# Antibody substitutions against a DUF910 family protein

The starting design is an antibody Fv that sits against helices and adjoining loops of a DUF910 family protein from Bacillales.

Target: MINFYDLQQFLKSFGIIIYMKDRKHTLSMVEYEVRELRRLELISKEDFIRAIAIIKHEVNHELSKG

Starting design: VH: QVQLVQSGAEVKKPGASVKVSCKASGYTFLYYLMHWVRQAPGQGLEWMGRILPNKPIIKYAPRLQDRVTMTRDTSTSTVYMELSSLRSEDTAVYYCARDDLLFTPLYWGQGTTVTVSS VL: DVVMTQSPLSLPVTLGQPASISCKSSQSLLSENGDTYLHWFQQRPGQSPRRLIYKVSNRDSGVPDRFSGSGSGTDFTLKISRVEAEDVGVYYCMQGVQSLLTFGQGTRLEIK

The two are predicted to dock like this:
């Protein structure tokens, strides 16, 4: 899992599909679901760290547009 | 409609094992946690553990982890709970319950009575 | 383990009167995401449990509005504004803040 597309496919494997009009809300909901999966111990700590890193990269990219 | 149909009542002797089944229908079996919860006569609810059928991913209650095994068969959309080294205090109604992807059991099976007697 | 303690354990109530059930947890049920994972279940005589309320105060579909939940942190309350005959049963609080779920001991509601 190395990019946002991989993260979306990872979440889809849990039946989690996030579609929002706004990119910032999309990233917020993606982070919420990733943290819920970690809280419930449904994903490894390693996968959690990789997912959070991807989300942070995407959030920073969105902030640089502005 | 979500339906959870459990196997029938069982009578066992101390030291034996029991395997209870829970057949699921009406939803995507792989995506939802299935919990097992038991209730001894006149007593409260005790969470035994849960399974996500996908890989599977399993968590057992620490008190029971040495004796409980949860499995599934994806071809029949069925989960199983096996409890070994049975004791009289394992006499209970055993429930499966499907999670709502948020945090808690929502849809419950009808229960399976397991009686452990000498 | 998060220990859930209910009071009272037995609750005789006159029909039409209010009922209140307390649930206390040994640690906060508030998660980092701002949600509080405290839920209420009802078990009528001879039936499987039924979820009534999730995340403190959200009623499940088909649950009458005479049921309400409140609280925060470690202290929670289930209220029934007017007890009806169909409300007889045992009520459980449950925490789901961690991957281990734990129930309270239950409160038996009876009509006196």

The heavy chain (HC) covers target F14 and L42 and forms a salt bridge with E41. The light chain (LC) meets target Y32, R35, E36 and R39, and both chains reach L40. Binder residues are marked HC or LC and numbered sequentially along each chain; unmarked residues are the target's. Every structure and outcome here is computed, and none comes from an experiment.

## HC L33G

HC L33, in CDR-H1, only grazes target L42. What happens when it becomes glycine?

The design ranks lower than the parent sequence, the best so far, which is replaced only when outranked. Glycine makes no steady contact, although HC F103 gains packing on L42 and LC Y37 a hydrogen bond to Y32. The leucine may support neighbouring loops.

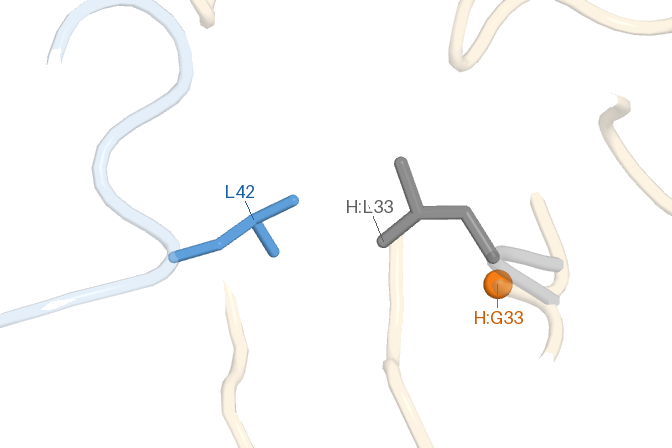
HC L33G beside target L42, with the old side chain gray, the new one orange and target residues blue. Only one of the repeated predictions is pictured each time, with dashes for its possible hydrogen bonds; some don't hold up in repeat predictions, and the text doesn't count them.

## LC Y37W

LC Y37, in CDR-L1, hydrogen-bonds to E36 and lies against R39. How does tryptophan compare?

The two rank about level, so tyrosine stays. Tryptophan loses the bond but still rests on R39, suggesting that packing matters more.

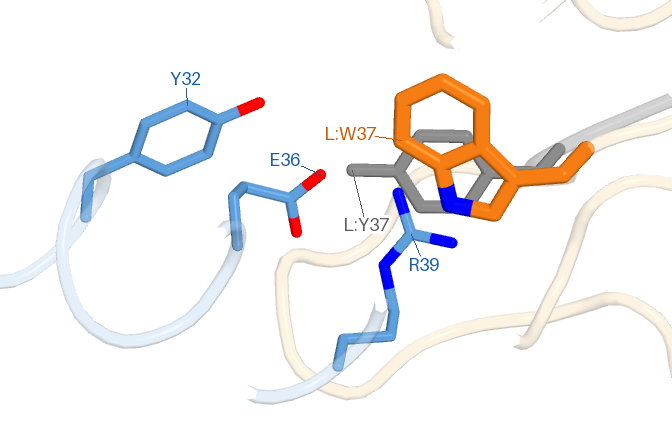
LC Y37W with target Y32, E36 and R39.

## LC V97D

The backbone of LC V97, in CDR-L3, hydrogen-bonds to R39. What does aspartate do here?

It is predicted to bind worse. The backbone bond survives and LC N33 gains a bond to Y32, so the contacts leave the decline unexplained.

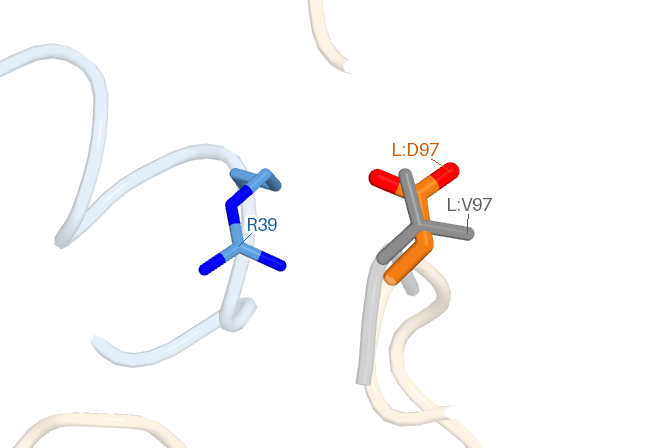
LC V97D with target R39.

## LC S99H

LC S99, in CDR-L3, nestles against L40 and E41 and hydrogen-bonds to the latter. How does histidine fare?

This design is inferior by the score. Histidine touches both residues without the bond, and its ring may crowd the site.

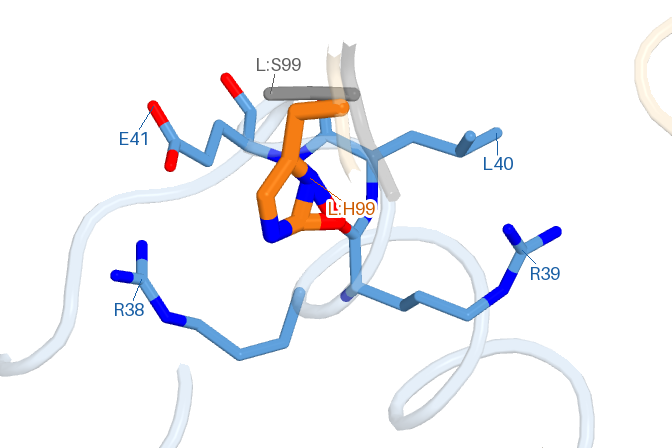
LC S99H with target R38, R39, L40 and E41.

## HC R50K

HC R50, in CDR-H2, hydrogen-bonds to the backbone of L40. What follows from substituting lysine?

A weaker binder is expected. Lysine only brushes L40 and L42, and LC S99 loses its bond to E41, though some contacts form elsewhere. Arginine's reach and bonding geometry probably matter beyond its charge.

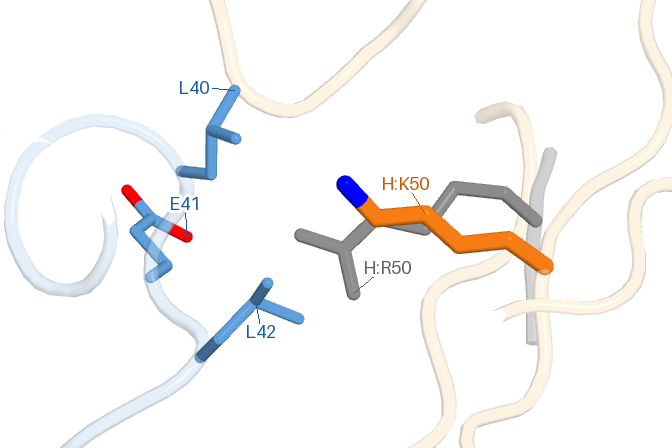
HC R50K with target L40, E41 and L42.

## LC Y37L

What if leucine replaces LC Y37, which bonds to E36 and leans on R39?

Predicted binding is essentially unchanged, and the parent sequence stays. Leucine preserves the R39 packing, LC N33 bonds to the backbone of Y32, and LC D35 comes near the like-charged E36. Nonpolar bulk apparently suffices without a ring.

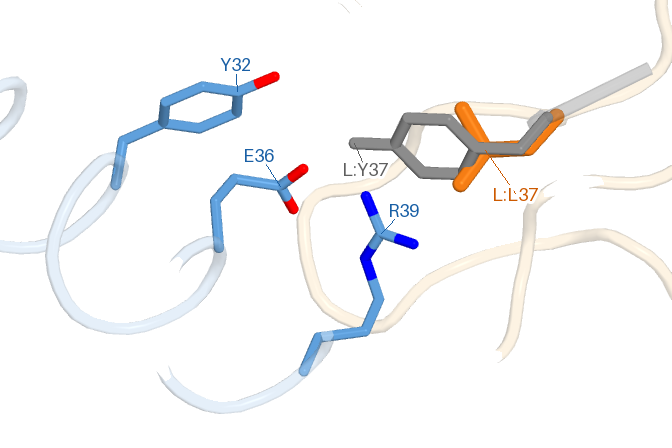
LC Y37L with target Y32, E36 and R39.

## HC N54V

HC N54, in CDR-H2, hydrogen-bonds to the backbone of S13. Where does valine rank?

It ranks higher, and HC N54V enters the parent sequence. Valine hardly reaches S13, but HC K55 now bonds to that serine and LC Y37 to R39. The benefit may come indirectly, through these new bonds.

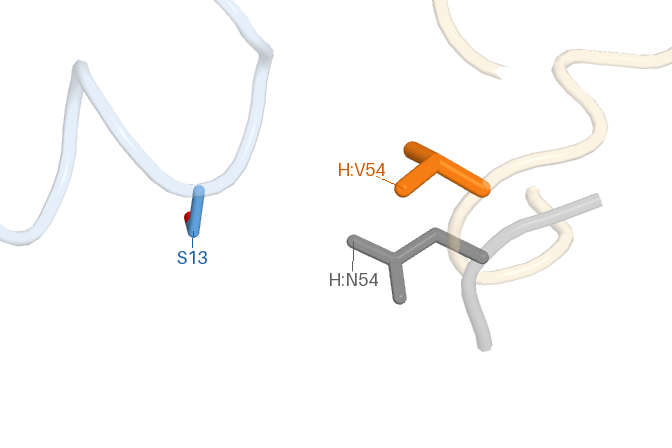
HC N54V with target S13.

## LC Y37S

LC Y37 now bonds to both E36 and R39 while resting against the arginine. What does serine give?

The design is far inferior by the score, and cannot be placed reliably on the target. Serine is probably too short to supply the packing that tyrosine, tryptophan and leucine share.

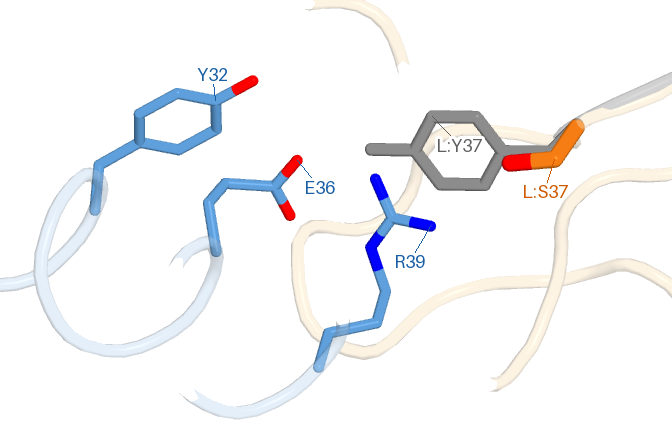
LC Y37S overlaid on the parent sequence's pose, with target Y32, E36 and R39.

## LC Y37K

How does lysine do in place of LC Y37, the partner of E36 and R39?

It is predicted to bind far worse. Lysine forms a salt bridge with E36 but brings positive charge close to R39. Repulsion and lost packing likely outweigh the new pairing.

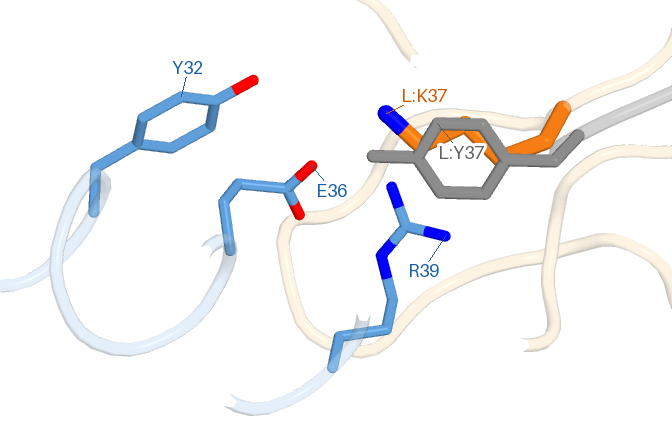
LC Y37K with target Y32, E36 and R39.

## HC L52G

HC L52, in CDR-H2, lies against F14 and L42. What is the effect of glycine?

This design ranks far lower. No dependable binding arrangement emerges, plausibly because glycine leaves the hydrophobic patch uncovered.

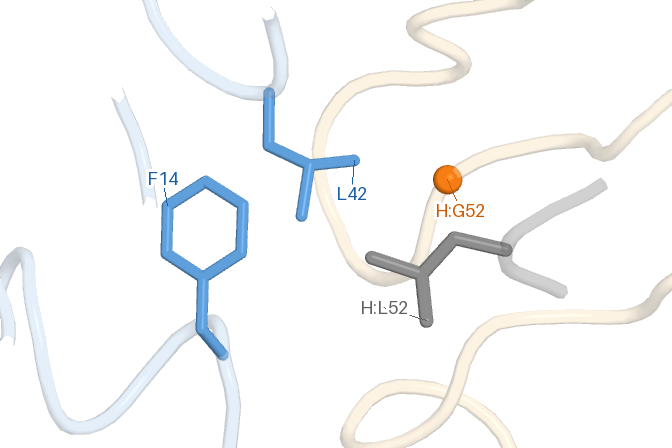
HC L52G with target F14 and L42.

## LC S99L

LC S99 touches L40 and bonds to E41. What happens with leucine there?

A much weaker binder is expected, and its position on the target is uncertain. The branched side chain may be too large for the space.

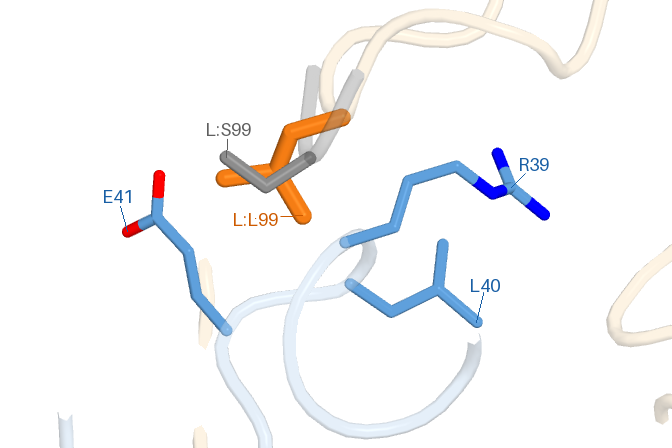
LC S99L with target R39, L40 and E41.

## HC K55S

HC K55, in CDR-H2, bonds to S13 and rests on F14. How does serine compare?

Predicted binding is worse. Serine has no consistent target contact, presumably because it cannot span the same distance.

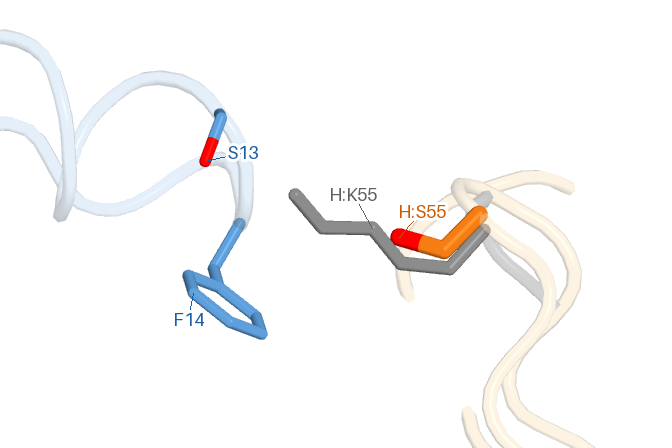
HC K55S with target S13 and F14.

## LC S99N

What if asparagine takes the place of LC S99, which contacts L40 and bonds to E41?

The design ranks lower. Asparagine retains the packing and the bond, but LC Y37 loses its bond to R39. The extra volume may disturb nearby contacts.

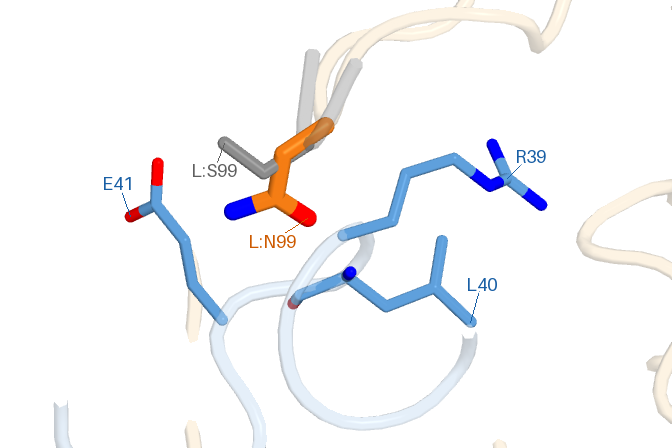
LC S99N with target R39, L40 and E41.

## HC L52N

HC L52 covers F14 and L42. How does the similarly sized asparagine fare?

By the score it is far inferior, and the complex has no reliable arrangement. Together with the glycine result, this suggests that the patch needs a partner that is hydrophobic as well as large enough.

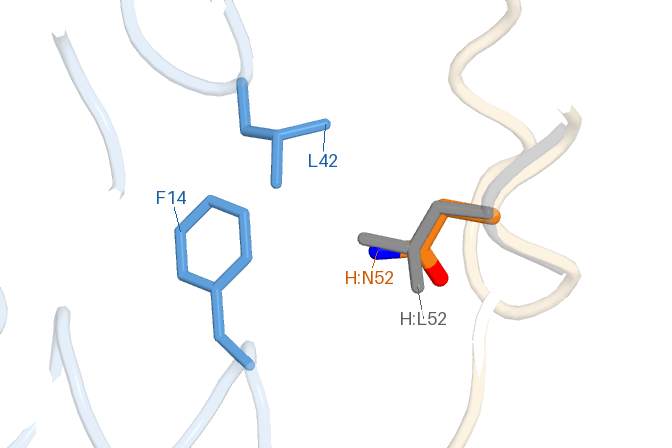
HC L52N overlaid on the parent sequence's pose, with target F14 and L42.

## LC S99A

LC S99 sits against L40 and E41, hydrogen-bonding to the glutamate. What does alanine do?

It is predicted to bind better, so LC S99A joins HC N54V in the parent sequence. Alanine keeps both packing contacts without the bond, and HC K59 gains packing on E41. Since histidine, leucine and asparagine all rank below serine, small size seems more valuable than hydrogen bonding here.

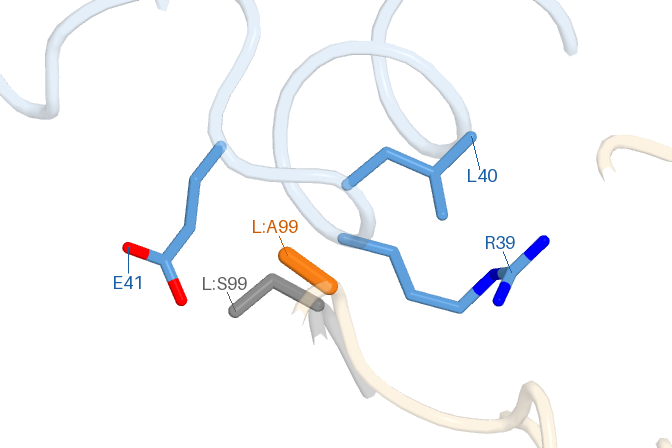
LC S99A with target R39, L40 and E41.

## HC Y31L

HC Y31, in CDR-H1, lies across F14 and G15. Where does leucine rank?

It ranks lower than the parent sequence. Leucine keeps only the G15 contact, and HC K55 loses its bond to S13. The aromatic ring probably reaches F14 more easily and may steady the lysine.

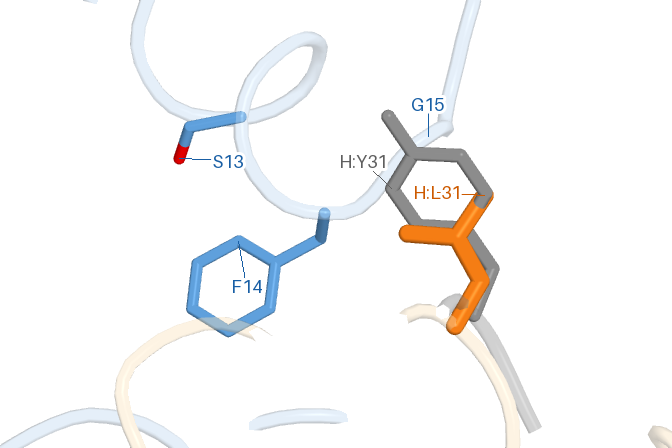
HC Y31L with target S13, F14 and G15.

## HC F103G

HC F103, in CDR-H3, presses against L40. What comes of substituting glycine?

The design is expected to be a stronger binder, and the substitution is kept. Glycine scarcely meets L40, but the backbone of HC L102 now bonds to R39, while LC V97 loses its backbone bond to that residue. Removing the ring may let CDR-H3 settle toward the arginine.

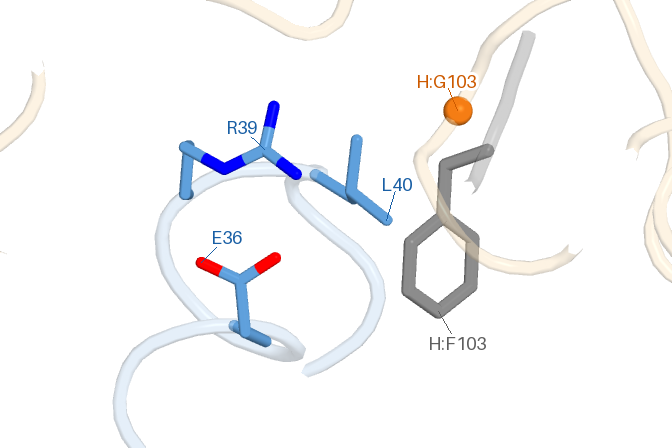
HC F103G with target E36, R39 and L40.

## HC N54V, LC S99A and HC F103G together

The best design overall carries these three substitutions. It ranks far higher than the start, and its interface is predicted with confidence.

Final design: VH: QVQLVQSGAEVKKPGASVKVSCKASGYTFLYYLMHWVRQAPGQGLEWMGRILPVKPIIKYAPRLQDRVTMTRDTSTSTVYMELSSLRSEDTAVYYCARDDLLGTPLYWGQGTTVTVSS VL: DVVMTQSPLSLPVTLGQPASISCKSSQSLLSENGDTYLHWFQQRPGQSPRRLIYKVSNRDSGVPDRFSGSGSGTDFTLKISRVEAEDVGVYYCMQGVQALLTFGQGTRLEIK

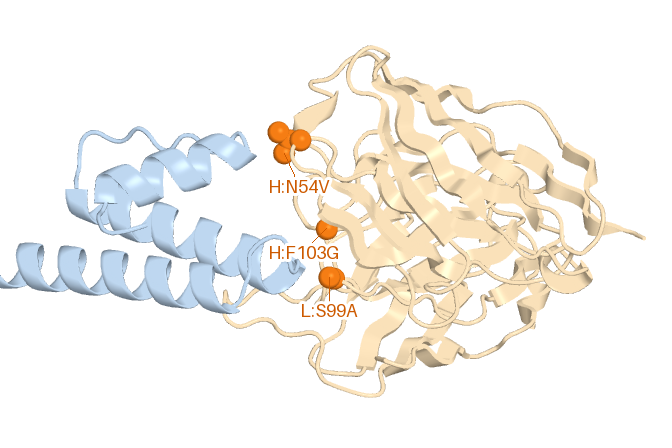
The whole final complex, with the target pale blue, the binder pale orange and side chains that differ from the start as orange spheres.

## What this target wants from a binder

The predictions favor hydrophobic cover for target F14 and L42. HC L52 is central, tolerating neither glycine nor asparagine, and the untested HC I57 shares the patch. Nearby, they favor an aromatic HC Y31 over F14 and G15, and a long HC K55 reaching S13, with valine preferred to asparagine at HC 54. Arginine at HC 50 suits the backbone of L40, and HC L33 is worth keeping despite its slight contact.

Around target R39, they favor a bulky, uncharged side chain at LC 37, where tyrosine, tryptophan and leucine rank alike. The backbones of LC G96 and HC L102 bond to that arginine. Small residues suit the positions facing L40: alanine at LC 99 and glycine at HC 103. Salt bridges from HC K59 to E41 and LC E32 to R35 persist, as does the bond from LC N33 to E36, though no substitution tests them.

The predictions argue against serine or lysine at LC 37, aspartate at LC 97 and side chains larger than serine at LC 99, even when the replacement offers a hydrogen bond or salt bridge.